Designing an antibody Fv against a cyclin-dependent kinases regulatory subunit

Our target is the cyclin-dependent kinases regulatory subunit of Bicyclus anynana.

Target sequence: MASDITHSYTYEDNEYKYMHVSVSLSLRRKIPKDRLMTETEWRFLGVMLPAGWEHYMIHRPEPHILLFRCKKNK

Starting Fv, numbered sequentially along each chain: VH: EVKLVESGGGLVQPGGSLKLSCATSGFTFSSSHMYWVRQNSEKRLEWVAFISFDGELQFYADIVKGRFTISRDNAKNTLYLQMSRLKSEDTAMYYCTRGKQLYSPYGGKVDAIDDWGQGTLVTVSA VL: DIQMTQTTSSLSASLGDRVTISCRASQDIWNNLNWYQQKPDGTVKLLIFYASNLHSGVPSRFSGSGSGTDYSLTISNLEQEDIATYFCQQDFQLPLTFGGGTKLEIL

This is the structural model for those sequences.
Amino acid sequence: MASDITHSYTYEDNEYKYMHVSVSLSLRRKIPKDRLMTETEWRFLGVMLPAGWEHYMIHRPEPHILLFRCKKNK
Amino acid sequence: EVKLVESGGGLVQPGGSLKLSCATSGFTFSSSHMYWVRQNSEKRLEWVAFISFDGELQFYADIVKGRFTISRDNAKNTLYLQMSRLKSEDTAMYYCTRGKQLYSPYGGKVDAIDDWGQGTLVTVSA
Amino acid sequence: DIQMTQTTSSLSASLGDRVTISCRASQDIWNNLNWYQQKPDGTVKLLIFYASNLHSGVPSRFSGSGSGTDYSLTISNLEQEDIATYFCQQDFQLPLTFGGGTKLEIL
Repeated sequence: MASDITHSYTYEDNEYKYMHVSVSLSLRRKIPKDRLMTETEWRFLGVMLPAGWEHYMIHRPEPHILLFRCKKNK
Repeated sequence: EVKLVESGGGLVQPGGSLKLSCATSGFTFSSSHMYWVRQNSEKRLEWVAFISFDGELQFYADIVKGRFTISRDNAKNTLYLQMSRLKSEDTAMYYCTRGKQLYSPYGGKVDAIDDWGQGTLVTVSA
Repeated sequence: DIQMTQTTSSLSASLGDRVTISCRASQDIWNNLNWYQQKPDGTVKLLIFYASNLHSGVPSRFSGSGSGTDYSLTISNLEQEDIATYFCQQDFQLPLTFGGGTKLEIL
């Protein structure tokens, strides 16, 4: 099954930009359940974000929604 | 000193199977993503498979999907590639390679293949 | 899939020369480009990662440049040990793909 990845709009606070990335059910089965992914891993799953973004939190109620952030410049 | 030593290559007939091993030393194996990369007789390099540092994620090139299985034993510091239903197109030198987290002031932390073994030759011929 | 093209398959140059090896991606790879050196004995080493960053232990006569779809490896002050084949490789997305290589010979 081709993977379906949907990027949200970017939102931010004083320190970070944030984005939610939704993945299909088939792709979700590949995602580690109990740890954050390294950049290599989420890039290889097909998430396309610029350098500096990180998978920063596991959203357990909806594990198909990946939570990303990127530190803002001063 | 980082060492990656492949073994298990050889001559097989089409449809046959082989299991490659890569014994590693000189780095923390359980913290590194690992890859298999192959080089054919025309010297073209082709990525074959990826496995995450803890084995939770695996990815394969489409042309080997369903036939090859990458695995690792972190207690033995060893990477494996189980190959089955081998085809003549699988004839190549197979390299065990290590992912390394590197730092770029422009891109932050990035992972790249940095260390390569010397390879083990797989020949698939009738 | 992202195609990586090295249009020059072989180069000859003299000791002390500066050479530039080109690599083109079929789409923007956002500097996710690495350069590898394969010596005649088959030994492969990482030279440059993320388009322009010199890997630890690599001589400073090697440099990488480019962006978007067009990237280059430059070798200044060629030495005998630089006889090798040079490959570019993208790690922006799977499948990881390599250029066809550029073989460097020194006259």

All the structures and effects that follow are predictions from a model, with no experiment behind them.

We begin with heavy-chain L57→R / light-chain L94→Y, which ranks lower than its parent, the starting design. In CDR-H2, the arginine hydrogen-bonds to the backbone of target K30 but gives up leucine's contact with target E41, which heavy-chain S52 also loses. The tyrosine, in CDR-L3, keeps target F44 and adds R43. These gains apparently fail to cover the losses.

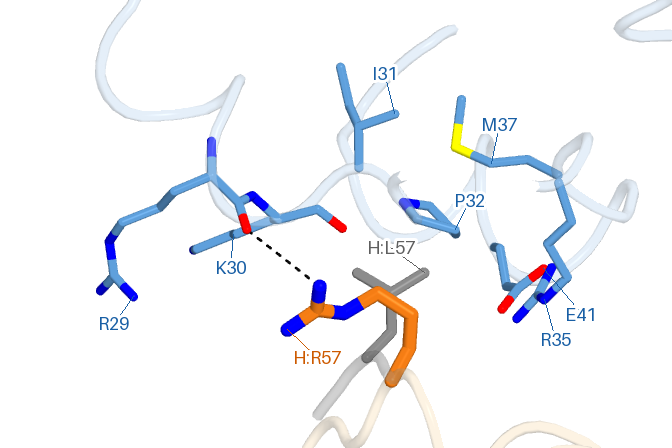
Heavy-chain L57→R, with the old side chain gray, the new one orange, and target residues including K30, P32 and E41 blue. These views use one predicted model apiece and draw its polar contacts as dashes; the text follows the consensus of the predictions, so the two can differ.

With heavy-chain F59→I / light-chain L96→M, predicted affinity is lower. Both positions still meet target F44, but isoleucine misses target L45, which the CDR-H2 phenylalanine reaches. Less coverage of this hydrophobic pair may be the cost.

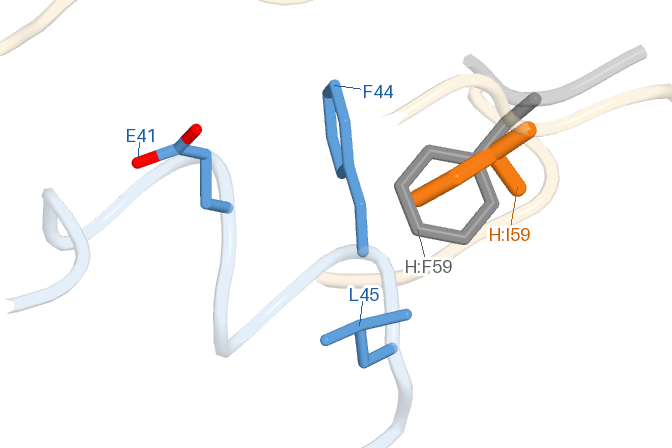
Heavy-chain F59→I beside target E41, F44 and L45.

Next, heavy-chain F50→Y / F59→Y adds two hydroxyls to CDR-H2, and the variant is less likely to bind, by the model. Position 50 keeps target T40 and F44, while position 59 trades target L45 for K30. Polar groups may fit poorly around this greasy patch.

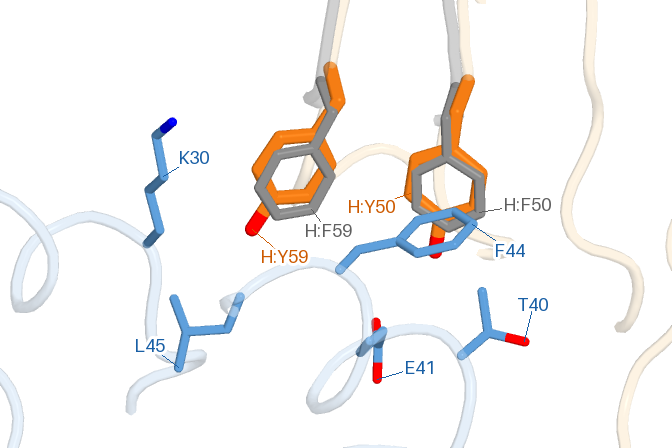
Heavy-chain F50→Y / F59→Y with target K30, T40, F44 and L45.

Heavy-chain F50→N / S52→E ranks far lower. The model finds no reliable placement for it, so we must reason from the parent. Asparagine removes a ring that rests on target T40 and F44, and glutamate would bring a negative charge up against target E41.

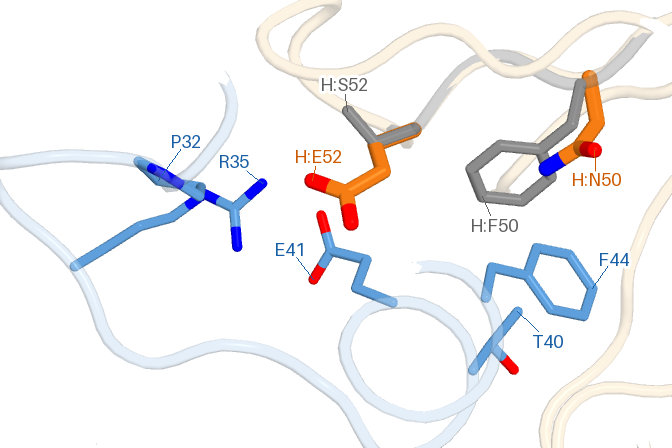
Heavy-chain F50→N / S52→E, laid onto the parent's pose, near target T40, E41 and F44.

For heavy-chain H33→Q / L57→A, predicted affinity is lower. In CDR-H1, glutamine hydrogen-bonds to target T40 as well as T38, but lacks histidine's packing against T40 and E41. Alanine leaves target K30 and P32 and only grazes E41, and heavy-chain F59 loses target L45. Extra hydrogen bonds seem a poor exchange for that much packing.

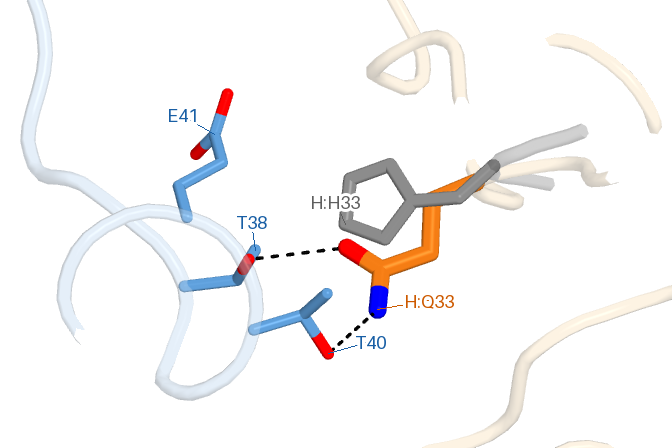
Heavy-chain H33→Q with target T38, T40 and E41.

Heavy-chain F59→M / light-chain L94→V ranks lower, so the starting design remains the parent. Both new side chains touch target F44, but methionine misses target L45. Isoleucine and tyrosine at heavy-chain 59 lose the same contact, which suggests it matters, although none is tested alone.

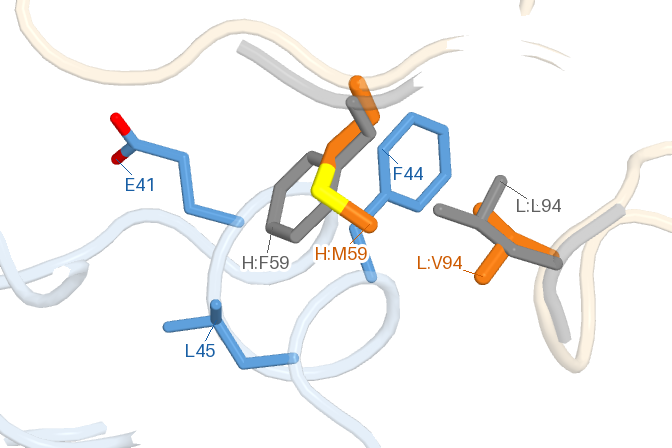
Heavy-chain F59→M / light-chain L94→V around target F44 and L45.

Now take heavy-chain E56→F / Y106→S. Predicted affinity is higher, and this becomes the parent. Where the CDR-H2 glutamate only brushes target P32 and R35, phenylalanine lies against K30, I31 and P32. Position 106, in CDR-H3, has no lasting target contact either way. The new nonpolar packing is the likelier explanation, though we cannot separate the replacements.

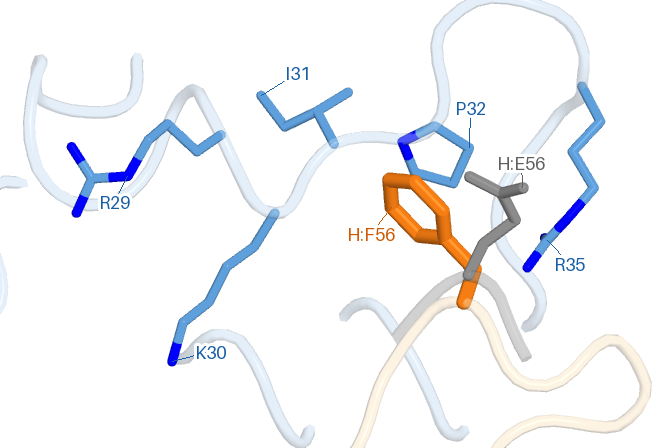
Heavy-chain E56→F beside target K30, I31, P32 and R35.

Heavy-chain F50→V / F56→Y is far less likely to bind, by the model. Valine keeps target F44 but loses T40, and tyrosine keeps target I31 and P32 but loses K30. A backbone hydrogen bond between heavy-chain D111 and target E39 also goes. Either replacement could be loosening the fit.

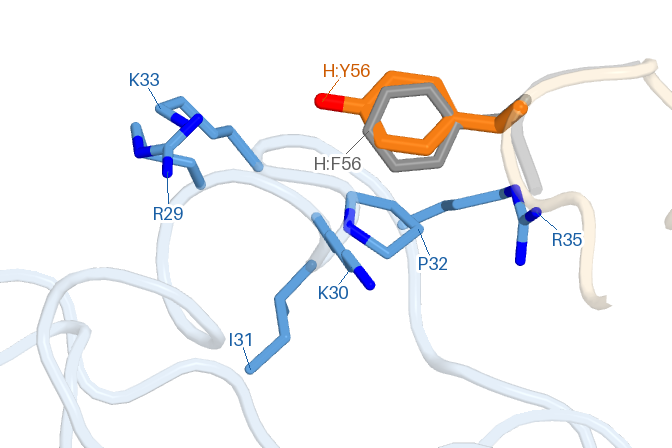
Heavy-chain F56→Y near target K30, I31 and P32.

With heavy-chain S52→Y / F53→Y, the design ranks far lower. Heavy-chain Y53 adds a hydrogen bond to target R35, and Y52 still meets target E41, but the binding pose moves. Although hydrogen bonds form elsewhere, heavy-chain H33 loses its bond to target T38, and both it and heavy-chain F50 come off target T40. Perhaps the serine's site has no room for a ring.

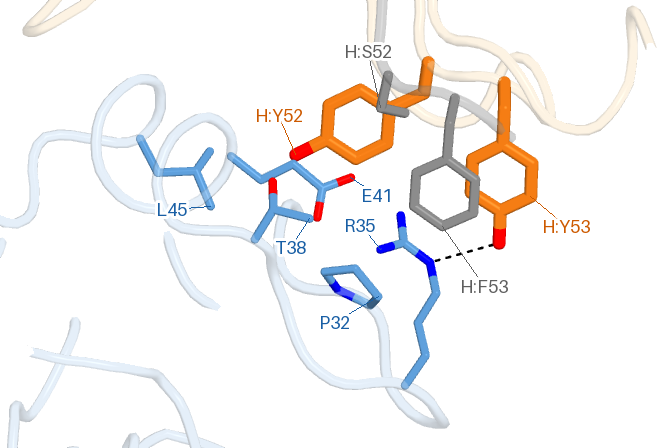
Heavy-chain S52→Y / F53→Y with target R35, T38 and E41.

Heavy-chain F53→Y / G108→I is more likely to bind, by the model, and both replacements carry forward. Tyrosine keeps the ring against target R35 and adds a hydrogen bond to it. In CDR-H3, isoleucine reaches target A51 where glycine has no stable contact, although heavy-chain G107 loses a backbone bond to target G52. This points to heavy-chain Y52 as the previous variant's likely problem.

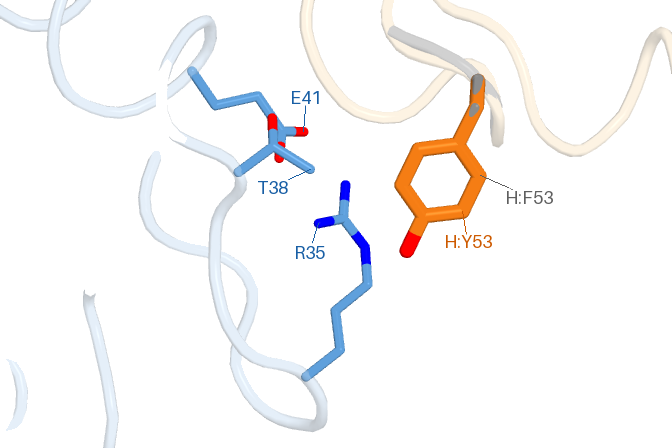
Heavy-chain F53→Y beside target R35, T38 and E41.

Heavy-chain I108→G / light-chain F92→L leaves predicted affinity about the same, and the parent stays. Glycine gives up target A51, leucine in CDR-L3 keeps target M48, and light-chain W30 gains contact with target M48, L49 and P50. Either the isoleucine contributes little, or the light chain makes up for its loss.

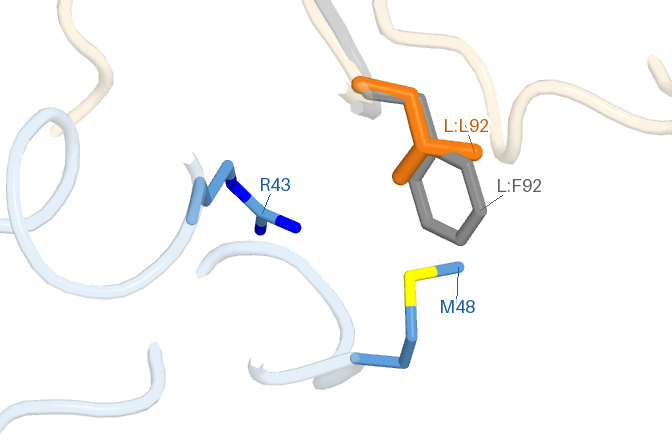
Light-chain F92→L with target R43 and M48.

The variant heavy-chain L57→I / light-chain L96→M ranks lower. Isoleucine exchanges target K30 for P32, and neighbouring heavy-chain F56 loses K30 too, while methionine stays on target F44. Branching nearer the backbone may disturb CDR-H2, but this methionine has now appeared in two lower-ranked variants and could share the blame.

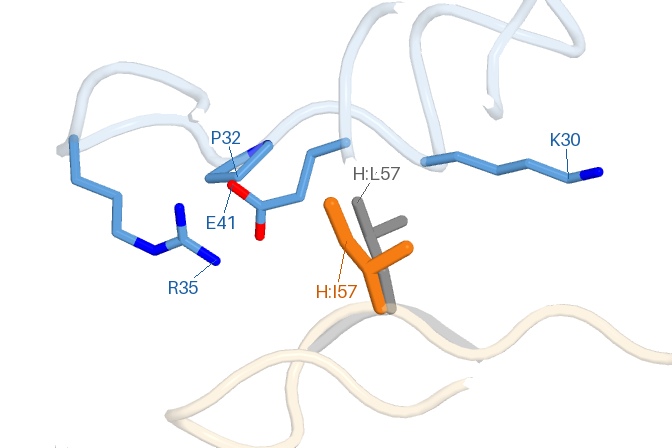
Heavy-chain L57→I among target K30, P32 and E41.

For heavy-chain D111→L / light-chain L96→A, predicted affinity is far lower, and the complex cannot be modelled with confidence. In the parent, this CDR-H3 aspartate hydrogen-bonds to both the side chain and backbone of target T40. A leucine side chain cannot make such bonds, and alanine probably removes packing against target F44 as well.

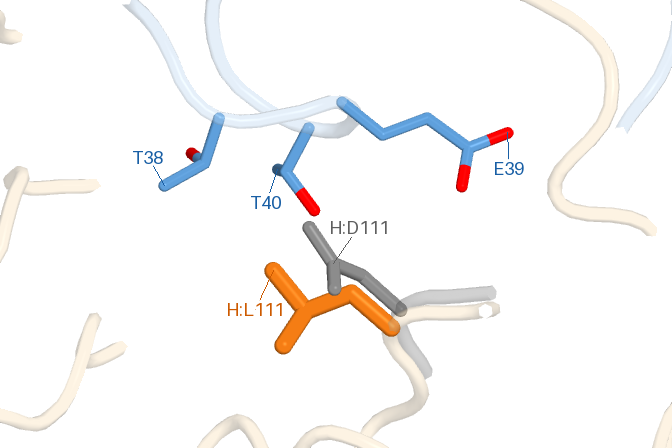
Heavy-chain D111→L with target T38, E39 and T40.

Heavy-chain V110→H / light-chain Y50→M ranks about level with the parent and is not kept. In CDR-H3, histidine hydrogen-bonds to target E39, which valine hardly reaches. In CDR-L2, methionine gives up most of tyrosine's contact with target A51. A gain and a loss may be cancelling.

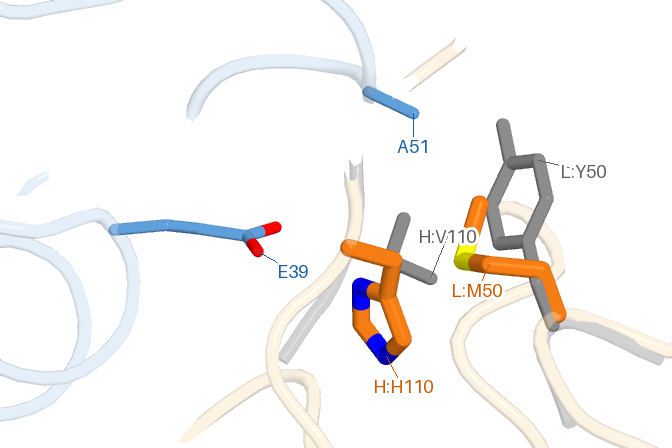
Heavy-chain V110→H / light-chain Y50→M near target E39 and A51.

With heavy-chain P105→S / light-chain L94→G, predicted affinity is higher, giving us a new parent. Position 105, in CDR-H3, makes no steady contact before or after, and glycine largely surrenders leucine's contact with target F44. The gains appear elsewhere: heavy-chain W47, F50 and F59 pick up target F44, E41 and K30, respectively. Less bulk or freer loops may let the heavy chain settle closer, but the contacts do not establish the cause.

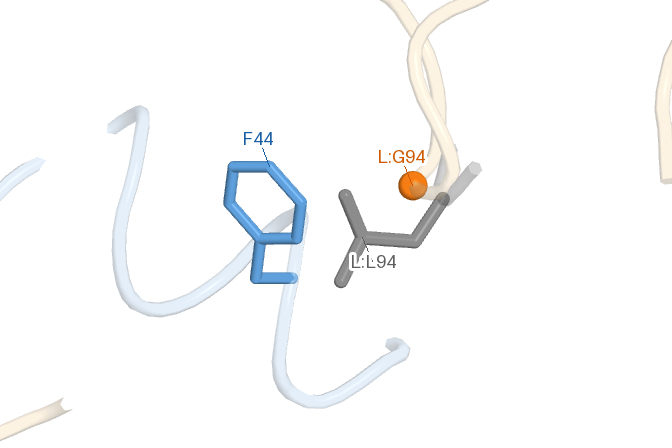
Light-chain L94→G beside target F44.

Heavy-chain D54→Q / light-chain F92→E is far less likely to bind, by the model. In CDR-H2, glutamine removes a negative charge near target E41, but trades the salt bridge with target R35 for a hydrogen bond and packing. Glutamate gains a salt bridge to target R43 while losing the ring's packing on R43 and M48. The new ion pair apparently cannot repay those losses.

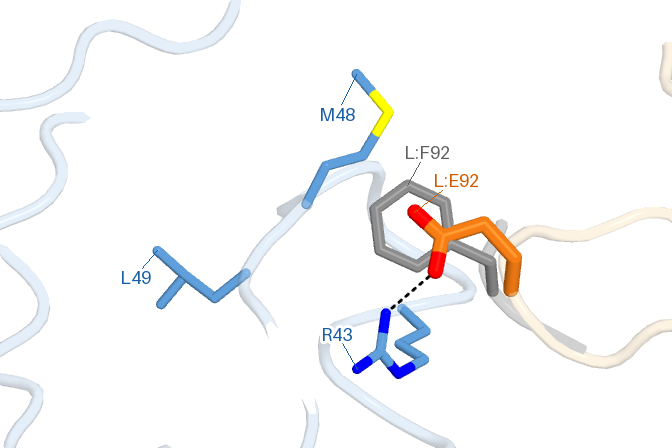
Light-chain F92→E with target R43, M48 and L49.

The best design therefore carries heavy-chain F53→Y / E56→F / P105→S / Y106→S / G108→I and light-chain L94→G. It ranks far higher than the start, and its interface is predicted with confidence.

Final sequence: VH: EVKLVESGGGLVQPGGSLKLSCATSGFTFSSSHMYWVRQNSEKRLEWVAFISYDGFLQFYADIVKGRFTISRDNAKNTLYLQMSRLKSEDTAMYYCTRGKQLYSSSGIKVDAIDDWGQGTLVTVSA VL: DIQMTQTTSSLSASLGDRVTISCRASQDIWNNLNWYQQKPDGTVKLLIFYASNLHSGVPSRFSGSGSGTDYSLTISNLEQEDIATYFCQQDFQGPLTFGGGTKLEIL

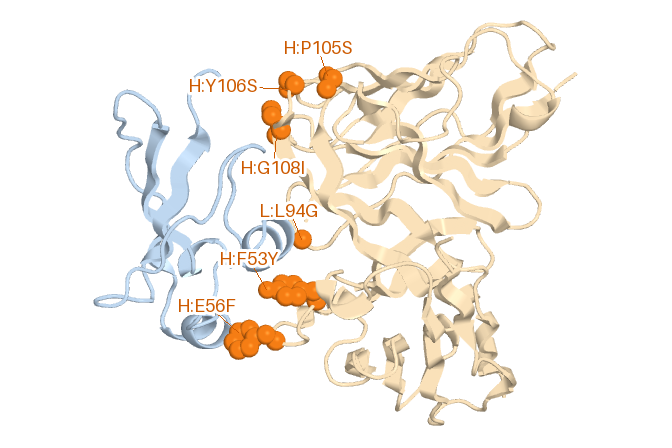
The whole final complex, with the target pale blue, the binder pale orange, and side chains that differ from the start as orange spheres.

So what does this target want? The predictions favor hydrophobic cover over target F44 and L45, from phenylalanines at heavy-chain 50 and 59 with support from light-chain L96. They favor heavy-chain F56 and L57 along target K30 to P32, and a nonpolar side chain at light-chain 92 against target M48. The preferred polar anchors are heavy-chain H33 on target T38, heavy-chain D111 on target T40, and heavy-chain Y53 and D54, which give target R35 a hydrogen bond and a salt bridge.

Because the replacements come in pairs, each preference is an inference. With that caution, the predictions favor keeping heavy-chain 52 small and uncharged and allowing glycine at light-chain 94. They argue against shrinking the CDR-H2 phenylalanines at 50 and 59, adding hydroxyls to those at 50, 56 and 59, removing the anchoring aspartates, or giving up established packing for one more polar bond.